# Designing a minibinder against a bacterial hemerythrin-like domain-containing protein

Target sequence: MADFDTLYEQNHRIGEMANVLSFLIKDRQMCDADITCKLFFQYVNAVNEHLDLEERTLYKPLLTHSATRKLAENFLGGSAEIKRVFKQYVRHWCKNNELHIKDHQEFLDDTNKMFELIWNRIVDESEKLYPAVKKAEARAA

Starting binder sequence: DERRREYYRAFKILLDLAEEELEEQIEKNPSDDLKSKLSIIRRVKAELESSSGFEAFLSFPGSDEEMEEALYEFVRVLDTVIPSN

A model of the two together, with the target as the first chain:
């Protein structure tokens, strides 16, 4: 049985970290603060941990039913895509667990695109993925 | 006020992060200085999270710009309280 309380808590926390980071990264000097960097990497780690938890716990009941198999495959593909985007983003803006910002506006634009990508995923999870998993688990019980 | 609530949440998240960092550093290399700082962070968190602290924060007079500057100053303070490793 999936632990939706944990998953909703993770999604809420991820959204809050993005909001706080959005306040901080608007100021170029705040991007250099140790706390900003620590929060930034907490955000990245939290997203990866959330996607990993979903991959371990949500998709089996969807993949065993023809009606929900495509939905599960789409969300798994989206998860893999987000991980690729994160890896490229971290490689570009980070070195040795530190932010290396050569162009602040480019960093803002890339980071806001990443925040939007994650937010859209969080919405899709709540509206589509989690209801489908709940239905599949109820039928199996 | 939605904007004021966003700032409240921002301060809370930063205090949570500060607490976690101090706990981690104490676990690796305990010191009375770090423990004193952790005690202070925990007291500030408890006050902010109380009903009276929440209401005082939301009713604090000041513009959104003043709150943003207070947030930035708080980050600067946290950077001095929490050692770099």
């Amino acid at each position: 049985m999936a632990d939706f309380d944990t998953l909703y808590e993770q999604n809420h926390r991820i959204g809050e970290m993005a909001n706080v980071l959005s306040f901080l990264i608007k100021d170029r000097q705040m991007c250099d603060a140790d706390i900003t960097c620590k929060l930034f990497f907490q955000y990245v780690n939290a997203v990866n941990e959330h996607l990993d938890l979903e991959e371990r716990t949500l998709y089996k009941p969807l993949l065993t039913h023809s009606a929900t198999r495509k939905l599960a495959e789409n969300f798994l593909g989206g998860s893999a895509e987000i991980k690729r985007v994160f890896k490229q983003y971290v490689r570009h803006w980070c070195k040795n667990n530190e932010l290396h910002i050569k162009d602040h506006q480019e960093f803002l634009d890339d980071t806001n695109k990443m925040f939007e990508l994650i937010w859209n995923r969080i919405v899709d999870e709540s509206e589509k993925l989690y209801p489908a998993v709940k239905k599949a688990e109820a039928r199996a019980a | 006020d939605e904007r004021r609530r966003e700032y409240y949440r921002a301060f809370k998240i930063l205090l949570d992060l500060a607490e976690e960092e101090l706990e981690e550093q104490i676990e690796k290399n305990p010191s009375d200085d770090l423990k004193s700082k952790l005690s202070i962070i925990r007291r500030v968190k408890a006050e902010l999270e109380s009903s009276s602290g929440f209401e005082a924060f939301l009713s604090f007079p000041g513009s959104d710009e003043e709150m943003e500057e207070a947030l930035y100053e708080f980050v600067r303070v946290l950077d001095t309280v929490i050692p770099s490793n």

All structures and outcomes here were computed from models of the binding interface, and none was measured.

## Across binder helices 1 and 4

Following R3E, E68Q and D79S, the binder was predicted to bind much less tightly than the reference (the best design so far, here the starting one). No reliable pose emerged. In the reference, R3 on helix 1 lay against target F23. On helix 4, E68 formed a salt bridge with target K26, and D79 hydrogen-bonded to the backbone of target D34 and I35. No mutation could be blamed individually.

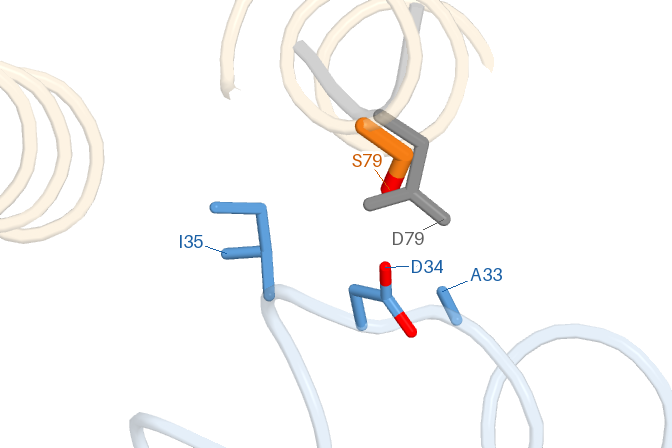
D79S beside target A33, D34 and I35, with the old side chain gray, the new one orange and target residues blue. Only one of the repeated predictions is pictured each time, with dashes for its possible hydrogen bonds; a bond that most other predictions lack is treated as absent in the text.

In the presence of Y7L, A10L and R76Y, predicted binding appeared sharply diminished, again without a trustworthy pose. Y7, A10 and R76 had touched target F23, V20 and M30, respectively. Reshaping these contacts together may have spoiled the fit.

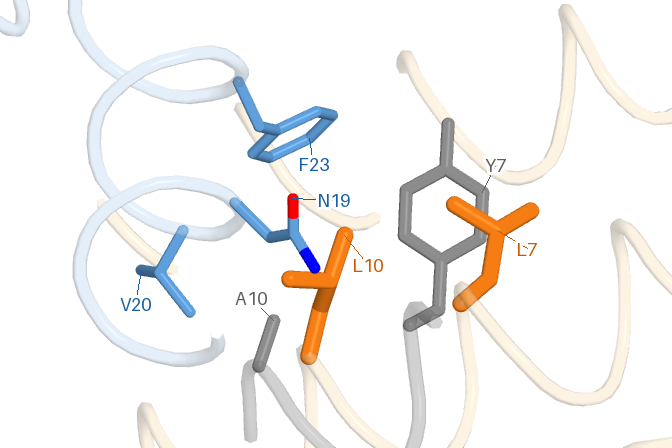
A10L and Y7L near target N19, V20 and F23.

The R3H, E21D and V75E variant's predicted affinity decreased steeply, and its placement was uncertain. R3 had met target F23, E21 target K38, and V75 target M30. A carboxylate at the nonpolar position 75 was a plausible cost, though it was never tested alone.

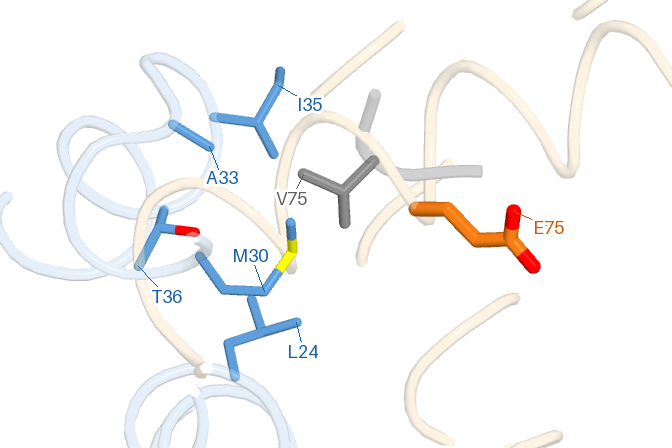
V75E, laid onto the earlier design's pose, near target L24, M30 and I35.

The Y7F, I13L and L14G variant lost much of its predicted affinity and had no dependable pose. Y7 had rested on target F23, I13 on target E16, V20 and L39, and L14 on target V20. Glycine removes a side chain and tends to weaken helices, but its share of the loss was unknown.

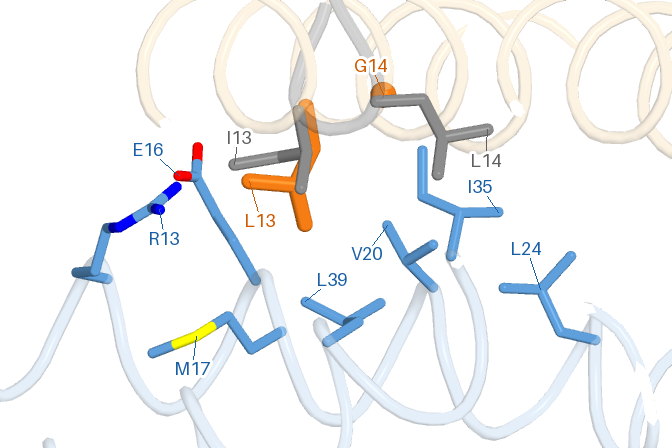
I13L and L14G near target E16, V20 and L39.

## Around target F23

Once Y72W was made, the binder was expected to grip far more loosely than the reference. Y72, on helix 4, had hydrogen-bonded to the backbone of target F23 while nestling against target L24, D27 and M30. Tryptophan is bulkier and lacks the hydroxyl, although the model gave no pose firm enough to show what mattered.

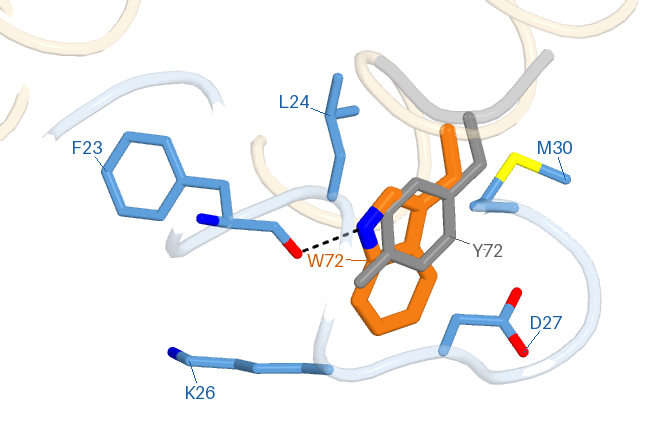
Y72W among target F23, L24, D27 and M30.

Following E6D, the binder was predicted to bind about as tightly as the reference, which stayed unchanged. The shorter acid on helix 1 still touched target F23, suggesting that length mattered little here.

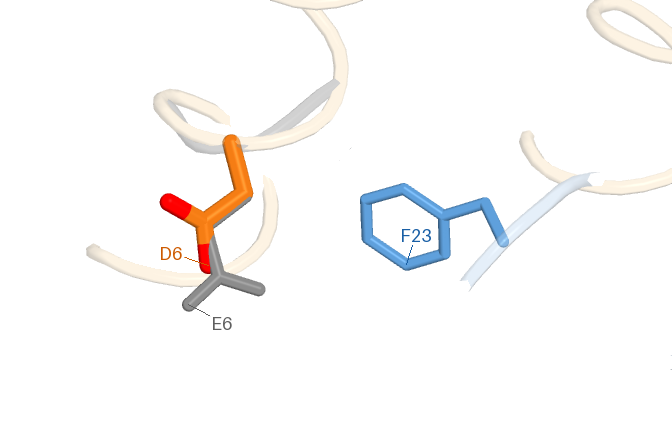
E6D beside target F23.

In the presence of Y72I, modelled binding appeared greatly diminished, and the binder could not be placed reliably. Isoleucine offers neither a ring nor a hydroxyl. With tryptophan also disfavored, the site seemed to need tyrosine's particular shape and hydrogen bond.

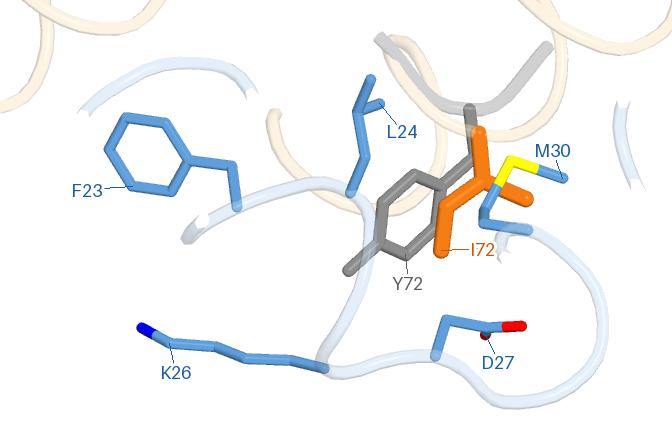
Y72I among target F23, L24, D27 and M30.

The E6Q, E20D and P83A variant's predicted affinity increased, and it became the reference. Q6 kept the contact with target F23, D20 gave up E20's hydrogen bond to target Q42, and loop position 83 had no lasting contact before or after. Elsewhere, binder E21 gained a salt bridge with target K38, and binder L14 and V75 reached target I35. A small reseating may have helped, but no single mutation could be credited.

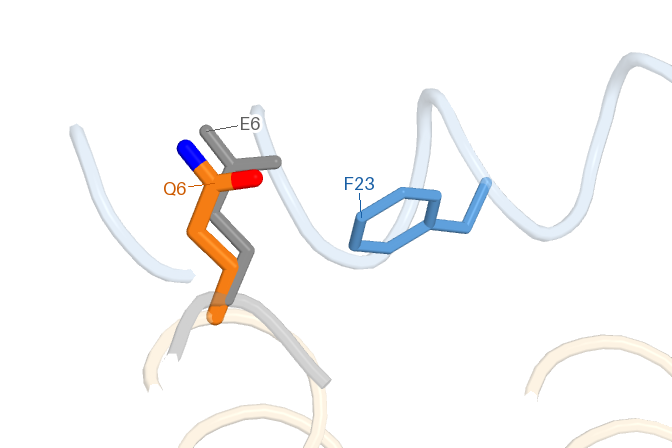
E6Q beside target F23.

The A10M variant lost predicted affinity. Alanine on helix 1 had touched only target V20, whereas methionine also reached target N19 and F23. Binder E68 moved against F23 but lost its salt bridge with target K26, while Q6 left F23 and L71 left target L24. The longer side chain apparently crowded its neighbors.

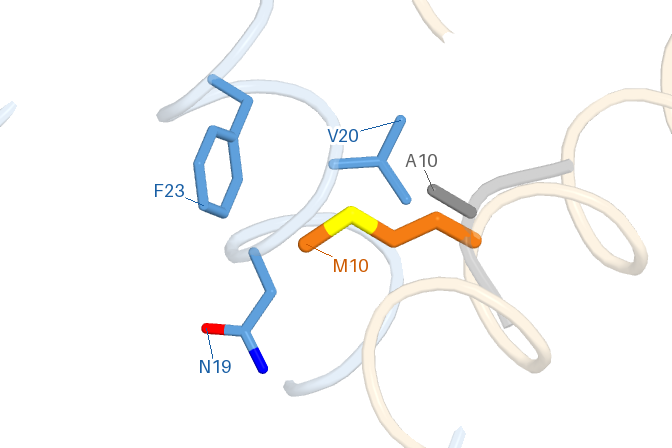
A10M near target N19, V20 and F23.

## The hydrophobic patch around target I35 and M30

Once L17V was made, the binder was expected to grip more tightly, and this design became the reference. Valine on helix 1 kept leucine's contacts with target I35, K38 and L39. Binder D20 gained a hydrogen bond to target Q42 and I82 met target D34, although the E68 salt bridge with target K26 opened. The smaller side chain may have let this part of the helix settle closer.

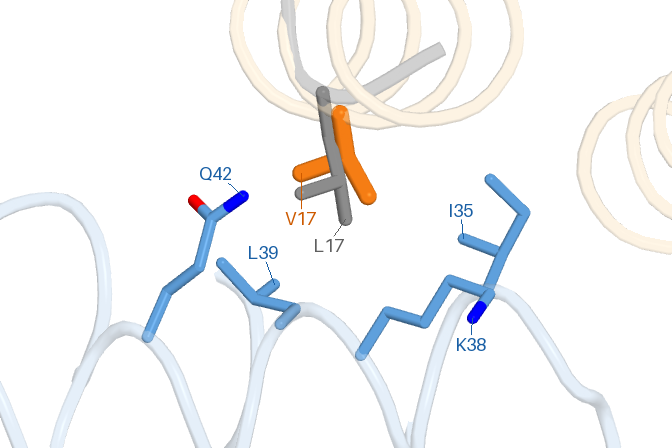
L17V near target I35, K38, L39 and Q42.

Following I13V, A18S and L78Q, the binder was predicted to bind less tightly. V13 kept target V20 and L39 but no longer reached target E16. Position 18 still only grazed target I35, while Q78 put a polar amide against it in place of leucine. The E68 salt bridge returned, but binder R9, D20 and I82 lost their contacts with target E16, Q42 and D34, respectively. Reduced hydrophobic coverage was a possible cause.

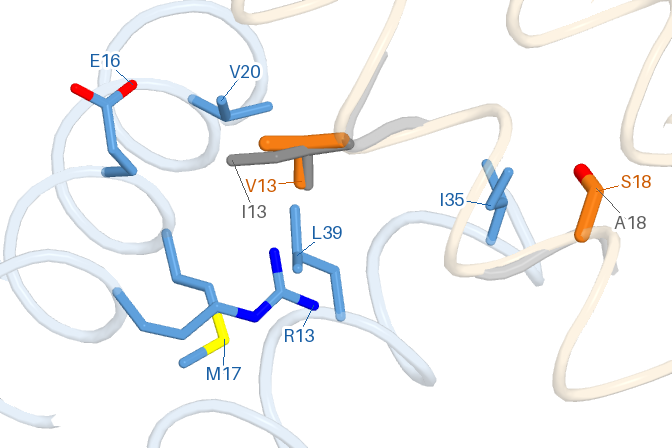
I13V and A18S near target E16, V20, I35 and L39.

In the presence of V75I, predicted binding appeared diminished. Isoleucine on helix 4 retained target M30 and added I35. However, binder Y72 lost its hydrogen bond to target F23 and its contact with target L24, and binder L14 left target V20. The extra methyl group probably displaced more valuable interactions.

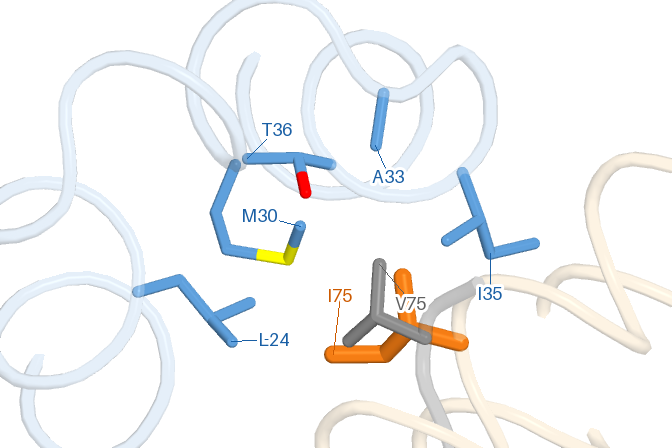
V75I near target L24, M30 and I35.

## From target F23 to the flanking polar residues

The E68L variant's predicted affinity increased, making it the reference. Glutamate had by then only brushed target K26, whereas leucine lay against target F23. Trading an idle charge for a nonpolar contact with the ring seemed to outweigh binder I82's lost contact with target D34.

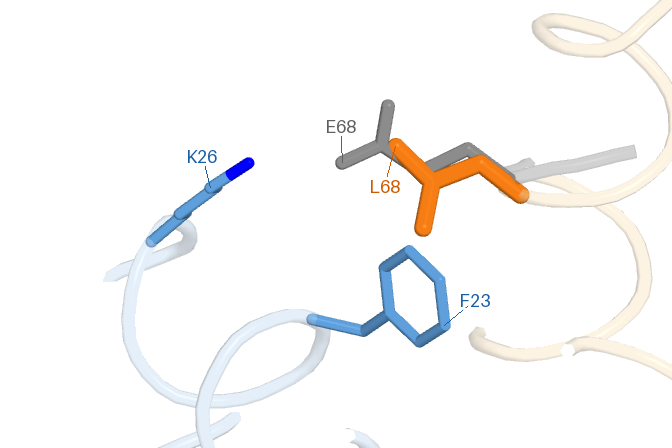
E68L near target F23 and K26.

The R3F, Y72W and V75I variant lost predicted affinity. F3 did not hold arginine's contact with target F23. W72 kept target M30 and reached Q29, but gave up L24, D27 and the backbone hydrogen bond, while I75 again added target I35. Helix 1 gained contacts with target F23, I35 and Q42, but A10 and L14 left target V20, and R9 lost its salt bridge with target E16. The result agreed with the separate Y72W and V75I designs.

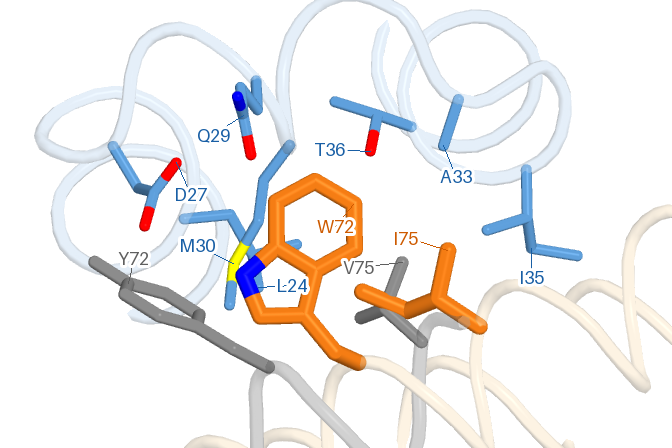
Y72W and V75I near target L24, D27, Q29, M30 and I35.

Once I13K was made, the binder was expected to grip more loosely than the reference. Lysine still touched target V20 and L39 and formed a salt bridge with target E16, but binder R9 lost its own bridge to that residue. Binder A10 and L14 also shifted from target V20 toward F23 and I35, respectively. The new charge apparently just replaced an existing pairing while disturbing the packing.

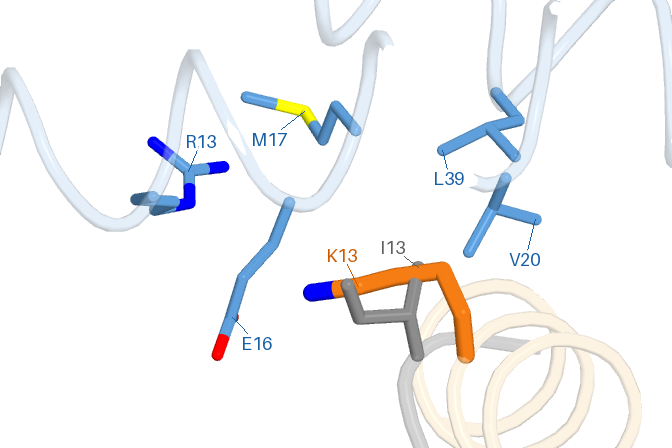
I13K near target E16, V20 and L39.

Following D20Q, Y72F and D79S, the binder was predicted to bind less tightly, so the reference stood. Q20 lost the hydrogen bond to target Q42. F72 kept target L24, D27 and M30 but, without a hydroxyl, lost the bond to F23. S79 preserved the backbone bonds to target D34 and I35 and removed a like-charge pairing with D34, though it no longer touched A33. The missing hydrogen bonds were likely costs, but their effects were not separated.

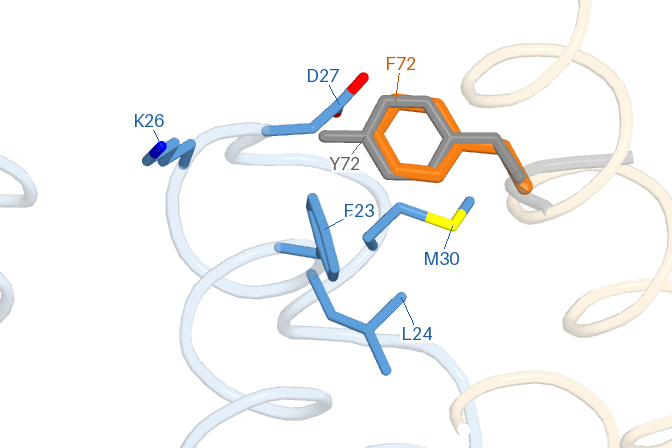
Y72F among target F23, L24, D27 and M30.

## What the target wants from a binder

The best design carried E6Q, L17V, E20D, E68L and P83A. It had a confidently modelled interface and was predicted to bind far better than the starting binder.

Final binder sequence: DERRRQYYRAFKILLDVAEDELEEQIEKNPSDDLKSKLSIIRRVKAELESSSGFEAFLSFPGSDEEMLEALYEFVRVLDTVIASN

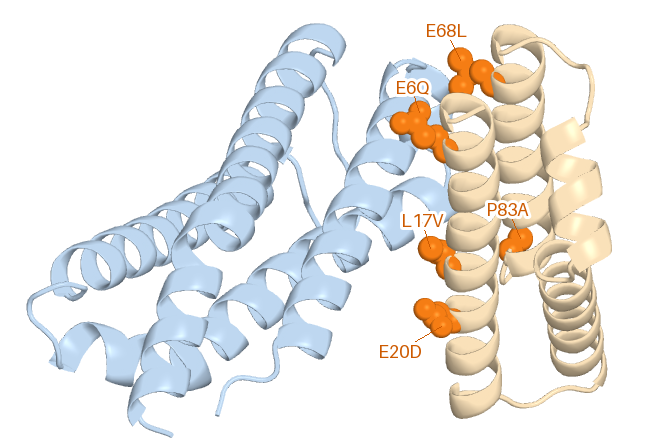
The final complex, with the target pale blue, the binder pale orange and side chains that differ from the start as orange spheres.

The predictions favored closely fitted nonpolar side chains along binder helices 1 and 4: alanine at 10 and isoleucine at 13 over target V20, valine at 17 against target I35 and L39, leucine at 68 on target F23, and valine at 75 on target M30. Binder Y7, L14, L71 and L78 completed this surface. Tyrosine at 72, bonded to the target F23 backbone, was preferred in every comparison.

Around that core, the favored design paired binder R9, D16 and E21 with target E16, R13 and K38, respectively. Binder D20 hydrogen-bonded to target Q42, and D79 to the backbone of target D34 and I35. Position 6 tolerated a shorter acid, and the salt bridge to target K26 was dispensable.

The predictions argued against extra bulk at 10 or 75, lysine at 13, and replacing Y72. A new contact tended not to help when it displaced established ones.